# Designing a minibinder for a Hymenobacter chemoreceptor zinc-binding domain

The target, a chemoreceptor zinc-binding domain-containing protein from Hymenobacter, or possibly one domain of it: MNSESDIKQDFETALVKHMLFKSKLRSFLYGTQLAEGPVRDADQCGLGIWIQERWQGPLGSVSEWFELDRVHRQLHAEANKLMDMYQQGFQEQAREGLADLLPLTDRVPRLLQTIQDKLRTPR

The starting design, a helical minibinder of 74 residues: MSKRRKLFFFFFESLLDVFFPKESEELYSKFIPIVIELEEDNEEEVFRKLSKFLSPRQLRIFKKYYKELKEELK

Modelled complex:
């Protein structure tokens, strides 16, 4: 195992899982019925599972790893609030809240890239 | 567009940003017409069309998550 290619593909998978979360949240707020747990709960999210599976490896020595976990959990807390707002009948306000959440969602790709770069450049 | 198709569309739109971060705008104009037609009865035809833009690895990722979303929405 090992190569730079394997690391790149693993982080690409994490990014795809994050995009799936974003797509499900957006789709829920536009009326799609779907399993709410993976959108509301960081520990049921594919990215969340990916993070926990790797907590004890060399990734745990990179400070951005802890920030990734924290930002990811914050995203689910905010998503949960928007989903509650939608179900309480404030559907347009919930959709507007998604726009306010987008900058936080964009931090995940940047953190993943930074972590990946640090793994490929020893320090 | 059905609610199920909206989820697929939103996800596939985001997936292009992962695969082609610098060229997604141009590729959207080629990608969108293909994905809009996606139904259960034309999956192989759509996959064949996508194979002209996606590498075999990218297509496998696309198919994997398409199947996961489809299963979830049953």
């Amino acid at each position: 195992m090992n190569s730079e290619s394997d690391i790149k593909q693993d982080f690409e998978t994490a990014l795809v899982k994050h995009m799936l979360f974003k797509s499900k949240l957006r789709s829920f707020l536009y009326g799609t019925q779907l399993a709410e747990g993976p959108v509301r709960d960081a520990d049921q999210c594919g990215l969340g599972i990916w993070i926990q599976e790797r907590w004890q490896g060399p990734l745990g020595s990179v400070s951005e790893w802890f920030e990734l976990d924290r930002v990811h959990r914050q995203l689910h807390a905010e998503a949960n609030k928007l989903m509650d707002m939608y179900q309480q009948g404030f559907q347009e306000q919930a959709r507007e809240g998604l726009a306010d959440l987008l900058p936080l969602t964009d931090r995940v790709p940047r953190l993943l890239q930074t972590i990946q770069d640090k793994l490929r450049t020893p320090r | 567009m059905s609610k199920r198709r909206k989820l697929f569309f939103f996800f596939f739109e985001s997936l292009l940003d992962v695969f082609f971060p610098k060229e997604s705008e141009e590729l959207y104009s080629k990608f969108i017409p293909i994905v809009i037609e996606l139904e259960e009865d034309n999956e192989e035809e759509v996959f064949r069309k996508l194979s002209k833009f996606l590498s075999p690895r990218q297509l496998r990722i696309f198919k994997k998550y398409y199947k996961e979303l489809k299963e979830e929405l049953k």

The site lies mostly along a helical stretch of the target. Leu15, Val16, Met19 and Leu20 form a hydrophobic middle, bordered by charged Lys8, Glu12, Lys17, Lys22, Lys24 and Arg26. The small Ser23 and Ser27 lead toward Tyr30 and a loop bearing Thr32 and Gln33.

All structures and outcomes here are computed predictions, and none comes from an assay. Each variant is made from the best design so far, called the template, and compared with it. The first template is the starting design, which has no reliably predicted position on the target.

## The binder's first and fourth helices

What happens if the binder's helix 4 changes arginine 57 to glutamate, isoleucine 61 to leucine and glutamate 72 to alanine? The variant ranks worse than the template. It reverses one charge, removes another and reshapes a hydrophobic side chain, but neither design has a dependable pose, so contacts cannot explain the result.

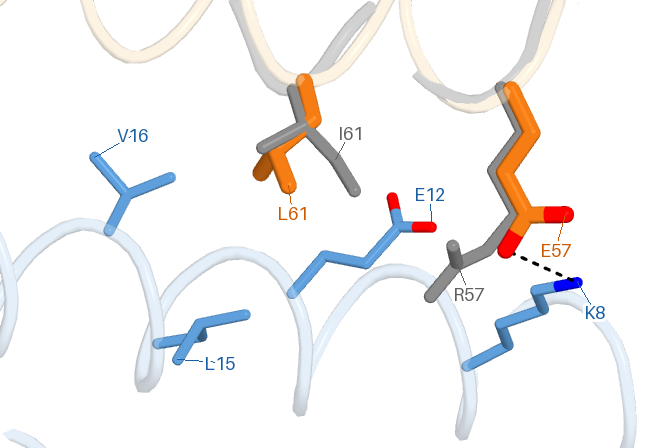
Arginine 57 to glutamate and isoleucine 61 to leucine, with the old binder laid onto the new pose, old side chains gray, new ones orange, and target Lys8, Glu12, Leu15 and Val16 blue. Each close-up shows one of several predicted models, with close polar atoms joined by dashes; the text counts only contacts that most of the models share.

What about a set of small, neutral polar residues: lysine 3 to threonine, leucine 7 to asparagine, phenylalanine 10 to threonine and arginine 57 to asparagine? This variant scores below the template. Helix 1 loses hydrophobic surface that could be buried against a partner, a plausible cost, although the pose remains uncertain.

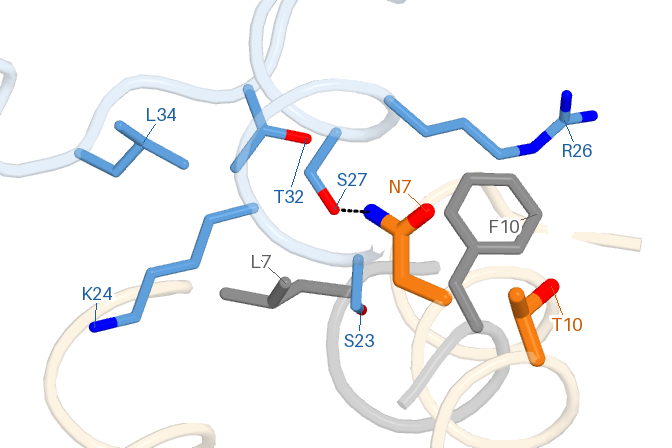
Leucine 7 to asparagine and phenylalanine 10 to threonine, with target Ser23, Lys24, Arg26 and Ser27.

How does the binder respond to leucine 15 to lysine alone? The mutation is computed to be unfavorable. No contacts can be trusted, but if this leucine is partly buried, a charge would be a poor substitute.

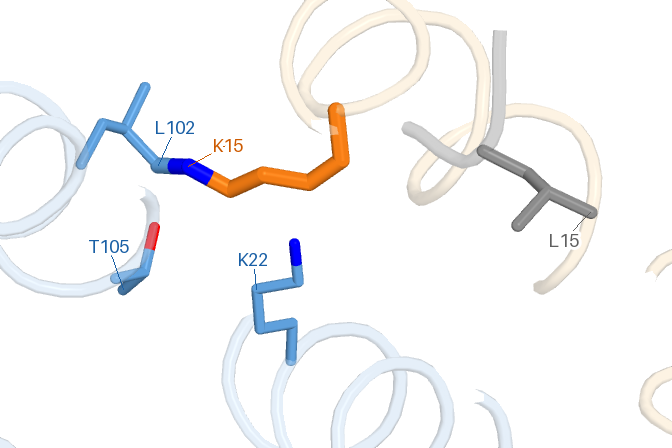
Leucine 15 to lysine, with target Lys22, Leu102 and Thr105, and the old binder overlaid on the new pose.

Does phenylalanine 11 to threonine make a difference? The variant ranks about level with the template and is not kept. With neither design clearly placed, this says little about what the ring could do in a formed interface.

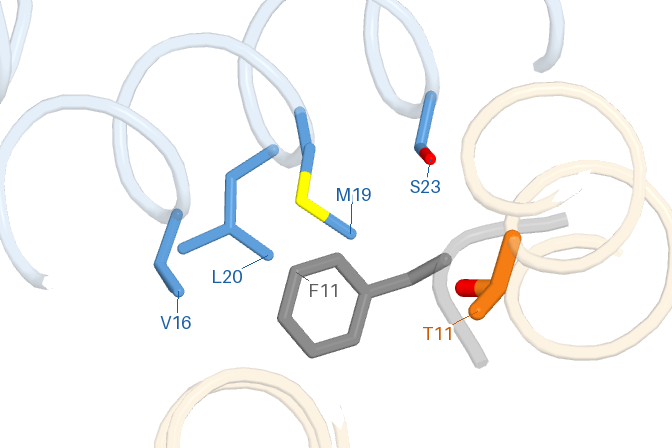
Phenylalanine 11 to threonine, with target Val16, Met19, Leu20 and Ser23.

What follows from leucine 7 to isoleucine, glutamate 13 to leucine, tyrosine 65 to glutamine and glutamate 72 to glutamine? Together they rank worse. The binder gives up two acids and an aromatic ring, and the unsettled pose leaves the cause open.

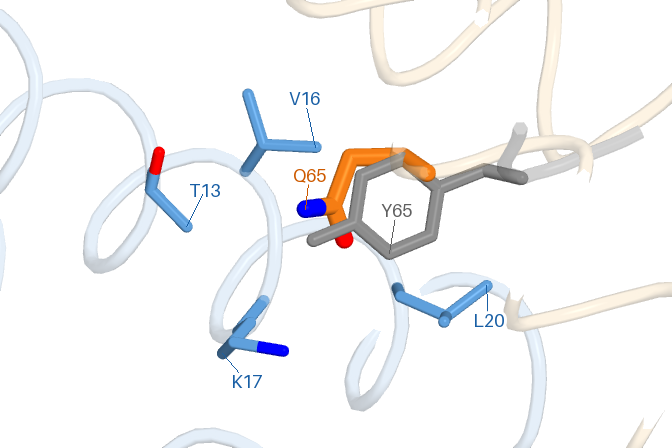
Tyrosine 65 to glutamine, with target Thr13, Val16, Lys17 and Leu20.

How does helix 1 fare with lysine 3 to arginine, leucine 7 to alanine, and phenylalanines 10 and 11 to tyrosine? The result scores below the template. Alanine offers less packing surface and tyrosine hydroxyls are costly to bury, though no reliable contacts confirm either explanation.

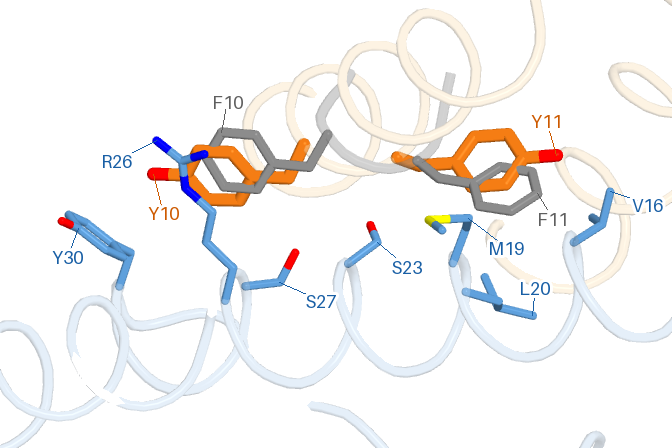
Phenylalanines 10 and 11 to tyrosine, with target Val16, Met19, Ser23, Arg26 and Tyr30.

And if the mutations are phenylalanine 10 to leucine, glutamate 72 to leucine and leucine 73 to phenylalanine? The combination is computed to be unfavorable. Helix 1 loses a ring while the end of helix 4 grows more hydrophobic, and the binder still finds no definite position.

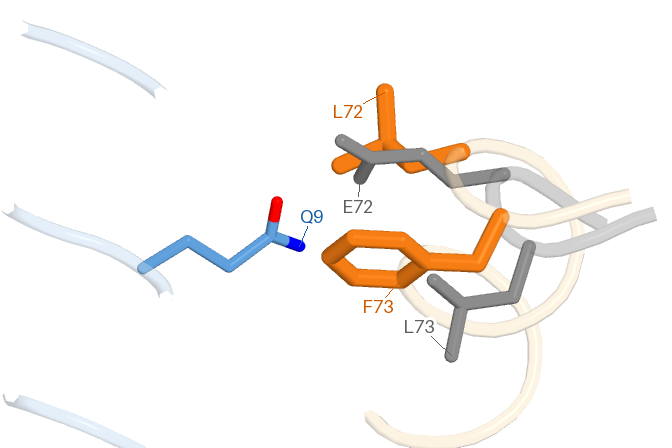
Glutamate 72 to leucine and leucine 73 to phenylalanine, with target Gln9, and the old binder overlaid on the new pose.

Where do serine 14 to glutamine, valine 18 to isoleucine and arginine 57 to histidine leave the design? It ranks worse. The first two enlarge side chains while keeping their character, and the third largely removes a charge, but there is no firm pose in which to interpret them.

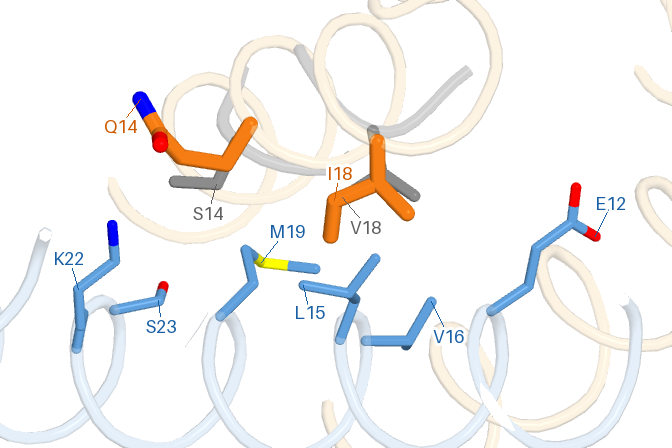
Valine 18 to isoleucine and serine 14 to glutamine, with target Leu15, Met19 and Lys22.

What comes of leucine 7 to glutamate, arginine 57 to lysine and lysine 70 to isoleucine? The variant scores below the template, its placement unresolved. Every replacement of binder Leu7 or Arg57 so far accompanies a decline, but always alongside other mutations, so neither position can be singled out.

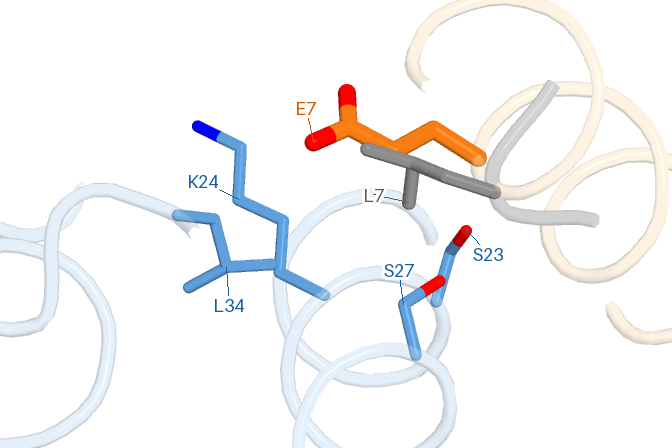
Leucine 7 to glutamate, with target Ser23, Lys24, Ser27 and Leu34.

What is the effect of lysine 3 to threonine, glutamate 13 to aspartate, glutamate 72 to tryptophan and leucine 73 to tryptophan? It is computed to be unfavorable. Tryptophans offer broad packing surfaces, yet this pair brings no convincing fit to the target.

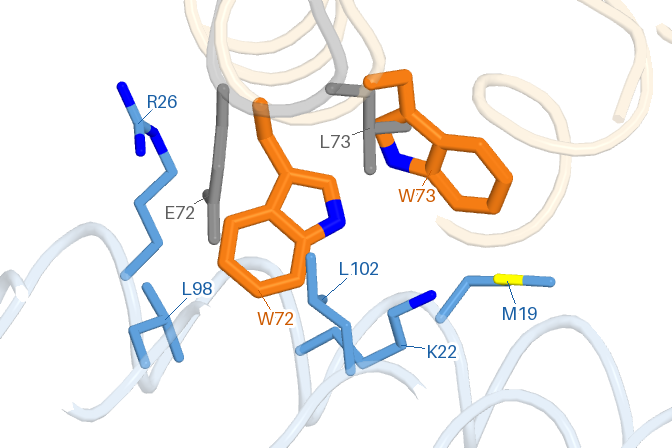
Glutamate 72 and leucine 73 to tryptophan, with target Met19, Lys22, Arg26, Leu98 and Leu102, and the old binder overlaid on the new pose.

How do lysine 3 to alanine, lysine 6 to isoleucine, glutamate 72 to aspartate and leucine 73 to methionine compare? They score about the same as the template and are not adopted. Helix 1 sheds two positive charges and helix 4 changes conservatively, with the pose still in doubt.

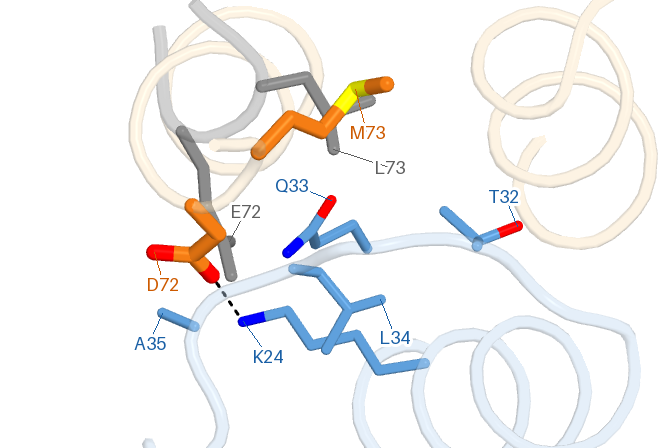
Glutamate 72 to aspartate and leucine 73 to methionine, with target Lys24, Thr32, Gln33 and Leu34.

What of phenylalanine 10 to leucine, glutamate 13 to tryptophan, phenylalanine 19 to arginine and tyrosine 65 to glutamate? This variant ranks worse, so the starting design remains the template. Replacing two aromatic residues with charges may disturb packing, but the contacts are too uncertain to tell.

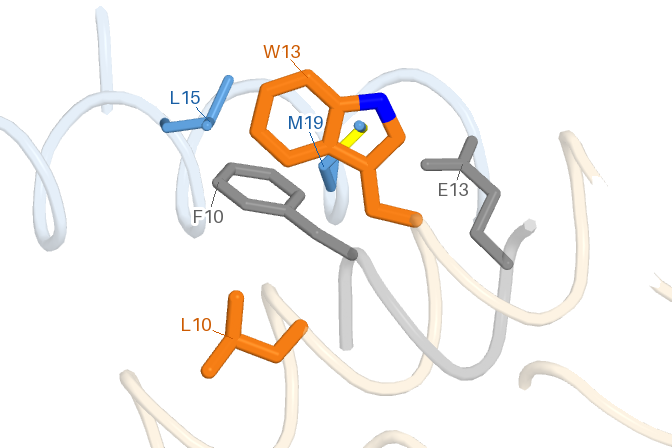
Phenylalanine 10 to leucine and glutamate 13 to tryptophan, with target Leu15 and Met19, and the old binder overlaid on the new pose.

## The edge near target Ser27 and Thr32

What does lysine 6 to isoleucine do by itself? It scores above the starting design and becomes the template. The binder now has a credible pose, in which Ile6 just grazes target Ser27 and Thr32.

Such light contact hardly explains the gain. Removing a charge from the binder's very basic first turns may ease their approach to target Lys24 and Arg26. The same mutation brought no net change when combined with mutations at positions 3, 72 and 73, which suggests that those together offset it.

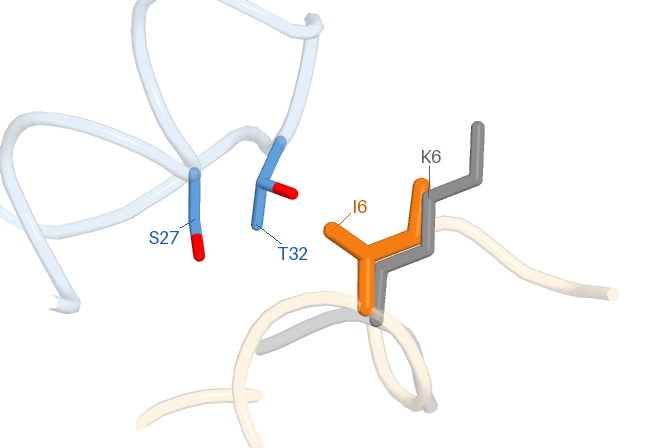
Lysine 6 to isoleucine, with target Ser27 and Thr32.

## The hydrophobic middle and its charged border

With Ile6 in place, what results from valine 18 to arginine, arginine 60 to glutamate and glutamate 68 to isoleucine? The modelled interface improves greatly, and all three mutations pass into the template. Binder Glu68 had no lasting contact, whereas Ile68 rests against target Glu12, Thr13 and Val16. Binder Val18 lay against target Leu15 and Met19, and Arg18 keeps only Leu15. Position 60 makes no consistent contact in either form.

The pose also shifts. Binder Lys3 now meets target Gln33 and hydrogen-bonds to its backbone, Leu7 trades target Ser27 for Leu20, and Phe11 loses its packing with target Leu20 and Ser23. Ile68 is an appealing explanation, since it covers a valine and removes an acid near target Glu12, but no variant isolates it.

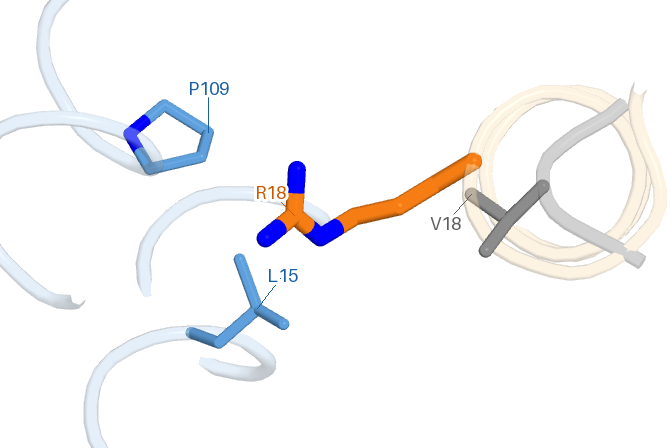
Valine 18 to arginine, with target Leu15 and Pro109, and the old binder overlaid on the new pose.

How does this template respond to serine 14 to aspartate, serine 29 to aspartate, lysine 70 to methionine and glutamate 71 to lysine? The variant ranks better, and all four are carried forward. Binder Ser14 only brushed target Met19, Lys22 and Arg26, while Asp14 sits against Met19 and Lys22 and forms a salt bridge with the lysine. Position 29 in helix 2 and positions 70 and 71 in helix 4 have no stable target contact before or after.

Elsewhere, binder Arg18 reaches target Pro109 but also nears the like charge of target Lys22. Binder Leu7 loses a backbone hydrogen bond to target Ser23, and binder Leu15 eases off target Met19. The new salt bridge may outweigh these costs, though the gain belongs to the group.

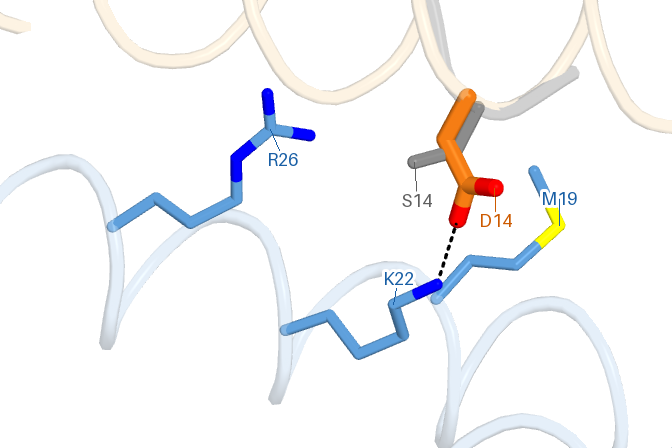
Serine 14 to aspartate, with target Met19, Lys22 and Arg26.

What if helix 1 now takes phenylalanine 10 to glutamate, phenylalanine 11 to leucine, leucine 15 to valine and arginine 18 to lysine? The variant scores far below the template and can no longer be placed reliably. In the template, Phe10 lies across target Ser23, Arg26, Ser27 and Tyr30, and Phe11 covers target Val16 and Met19, with a backbone hydrogen bond to Ser23. Binder Leu15 skims target Met19, and Arg18 leans on target Leu15 and Pro109.

Losing both rings probably removes much of the central packing, and an acid near target Arg26 evidently does not rescue the set. The shorter side chains at positions 15 and 18 may contribute too.

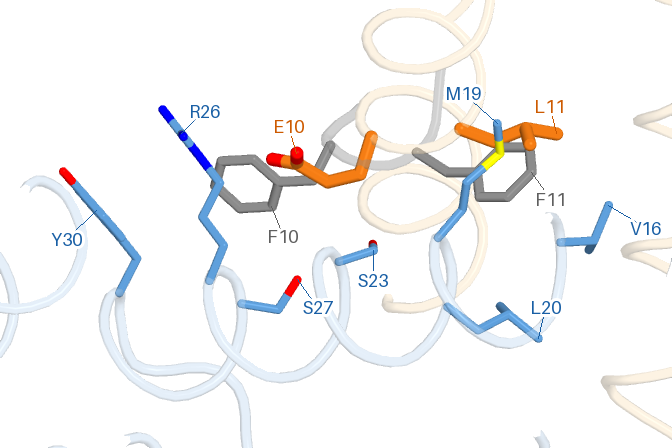
Phenylalanine 10 to glutamate and phenylalanine 11 to leucine, with target Val16, Met19, Ser23, Arg26 and Tyr30.

What happens with glutamate 13 to alanine, aspartate 14 to asparagine, tyrosine 65 to lysine and isoleucine 68 to methionine? The modelled interface deteriorates sharply, and the template stays. Binder Glu13 and Asp14 formed salt bridges with target Arg26 and Lys22, respectively. The variant adopts a different pose, with Ala13 against target Met19 and Leu20 and Asn14 hydrogen-bonded to target Ser23.

On helix 4, Tyr65 covered target Glu12, Leu15 and Val16, and Ile68 covered Glu12, Thr13 and Val16. Neither Lys65 nor Met68 holds a contact. The charge pairs and helix 4 packing may jointly set the binder's orientation, but their shares cannot be separated here.

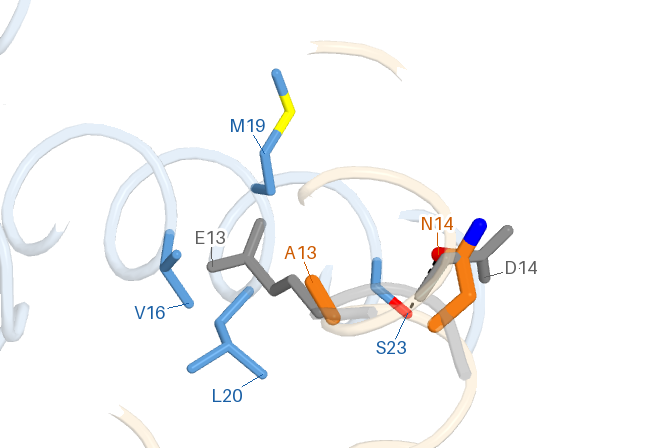
Glutamate 13 to alanine and aspartate 14 to asparagine, with target Met19, Leu20 and Ser23, and the old binder overlaid on the new pose.

Does changing the binder's leucine 15 to phenylalanine alter the picture? The variant ranks about the same, and the template keeps its leucine. Either side chain only grazes target Met19, although binder Phe19 now settles against that methionine. Given the earlier result with lysine on the starting design, position 15 seems to prefer a hydrophobic residue without rewarding extra bulk.

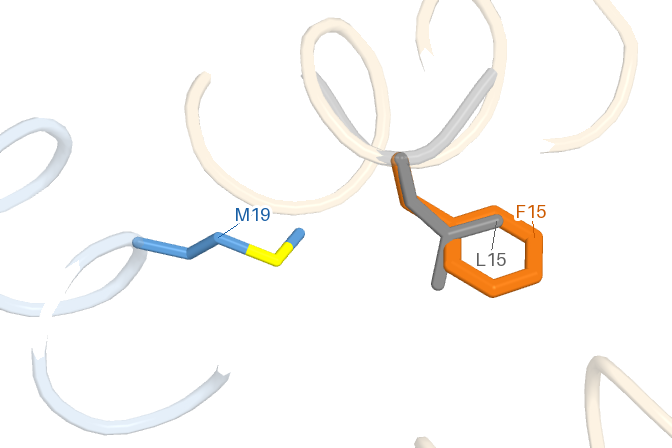
Leucine 15 to phenylalanine, with target Met19.

## The whole interface

The best design overall is the last template: MSKRRILFFFFFEDLLDRFFPKESEELYDKFIPIVIELEEDNEEEVFRKLSKFLSPRQLEIFKKYYKILMKELK

It carries Ile6, Asp14, Arg18, Asp29, Glu60, Ile68, Met70 and Lys71 in place of the starting residues. It ranks far better than the starting design, and its interface is predicted with confidence.

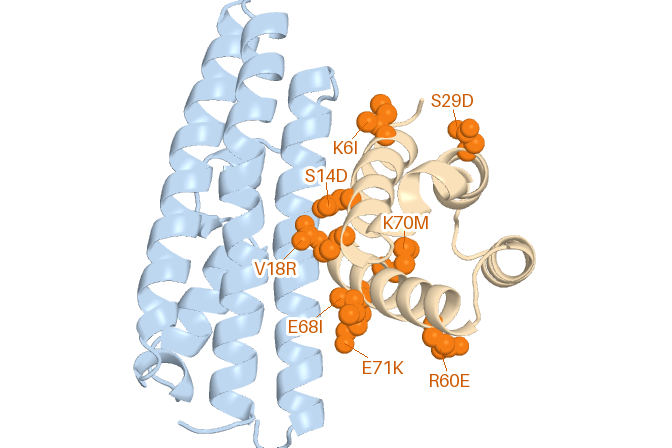
The final complex, with the target pale blue, the binder pale orange, and side chains that differ from the start as orange spheres.

The predictions favor a binder that covers the target's hydrophobic middle with two helices. On helix 1, aromatic Phe10 spans the serines beside target Arg26 and Tyr30, Phe11 covers target Val16 and Met19, and aliphatic Leu7 meets target Leu20, Ser23 and Lys24. On helix 4, aromatic Tyr65 and branched Ile68 share target Val16, while Leu69 and Leu73 gather at target Leu20.

Around this core, the predictions favor complementary charges: binder acids at 13, 14 and 72 for target Arg26, Lys22 and Lys17, and binder Lys64 for target Glu12. The match is imperfect, as binder Arg18 lies near target Lys22 and binder Lys64 near target Lys8. Toward the loop, binder Lys3 bonds to the backbone of target Gln33, and isoleucine is preferred to lysine at position 6, the only gain traced to a single mutation.

The predictions argue against lysine at binder position 15. On the evidence of combined mutations, they also disfavor stripping the rings from positions 10 and 11, or neutralizing the acids at 13 and 14 while giving up the packing at 65 and 68.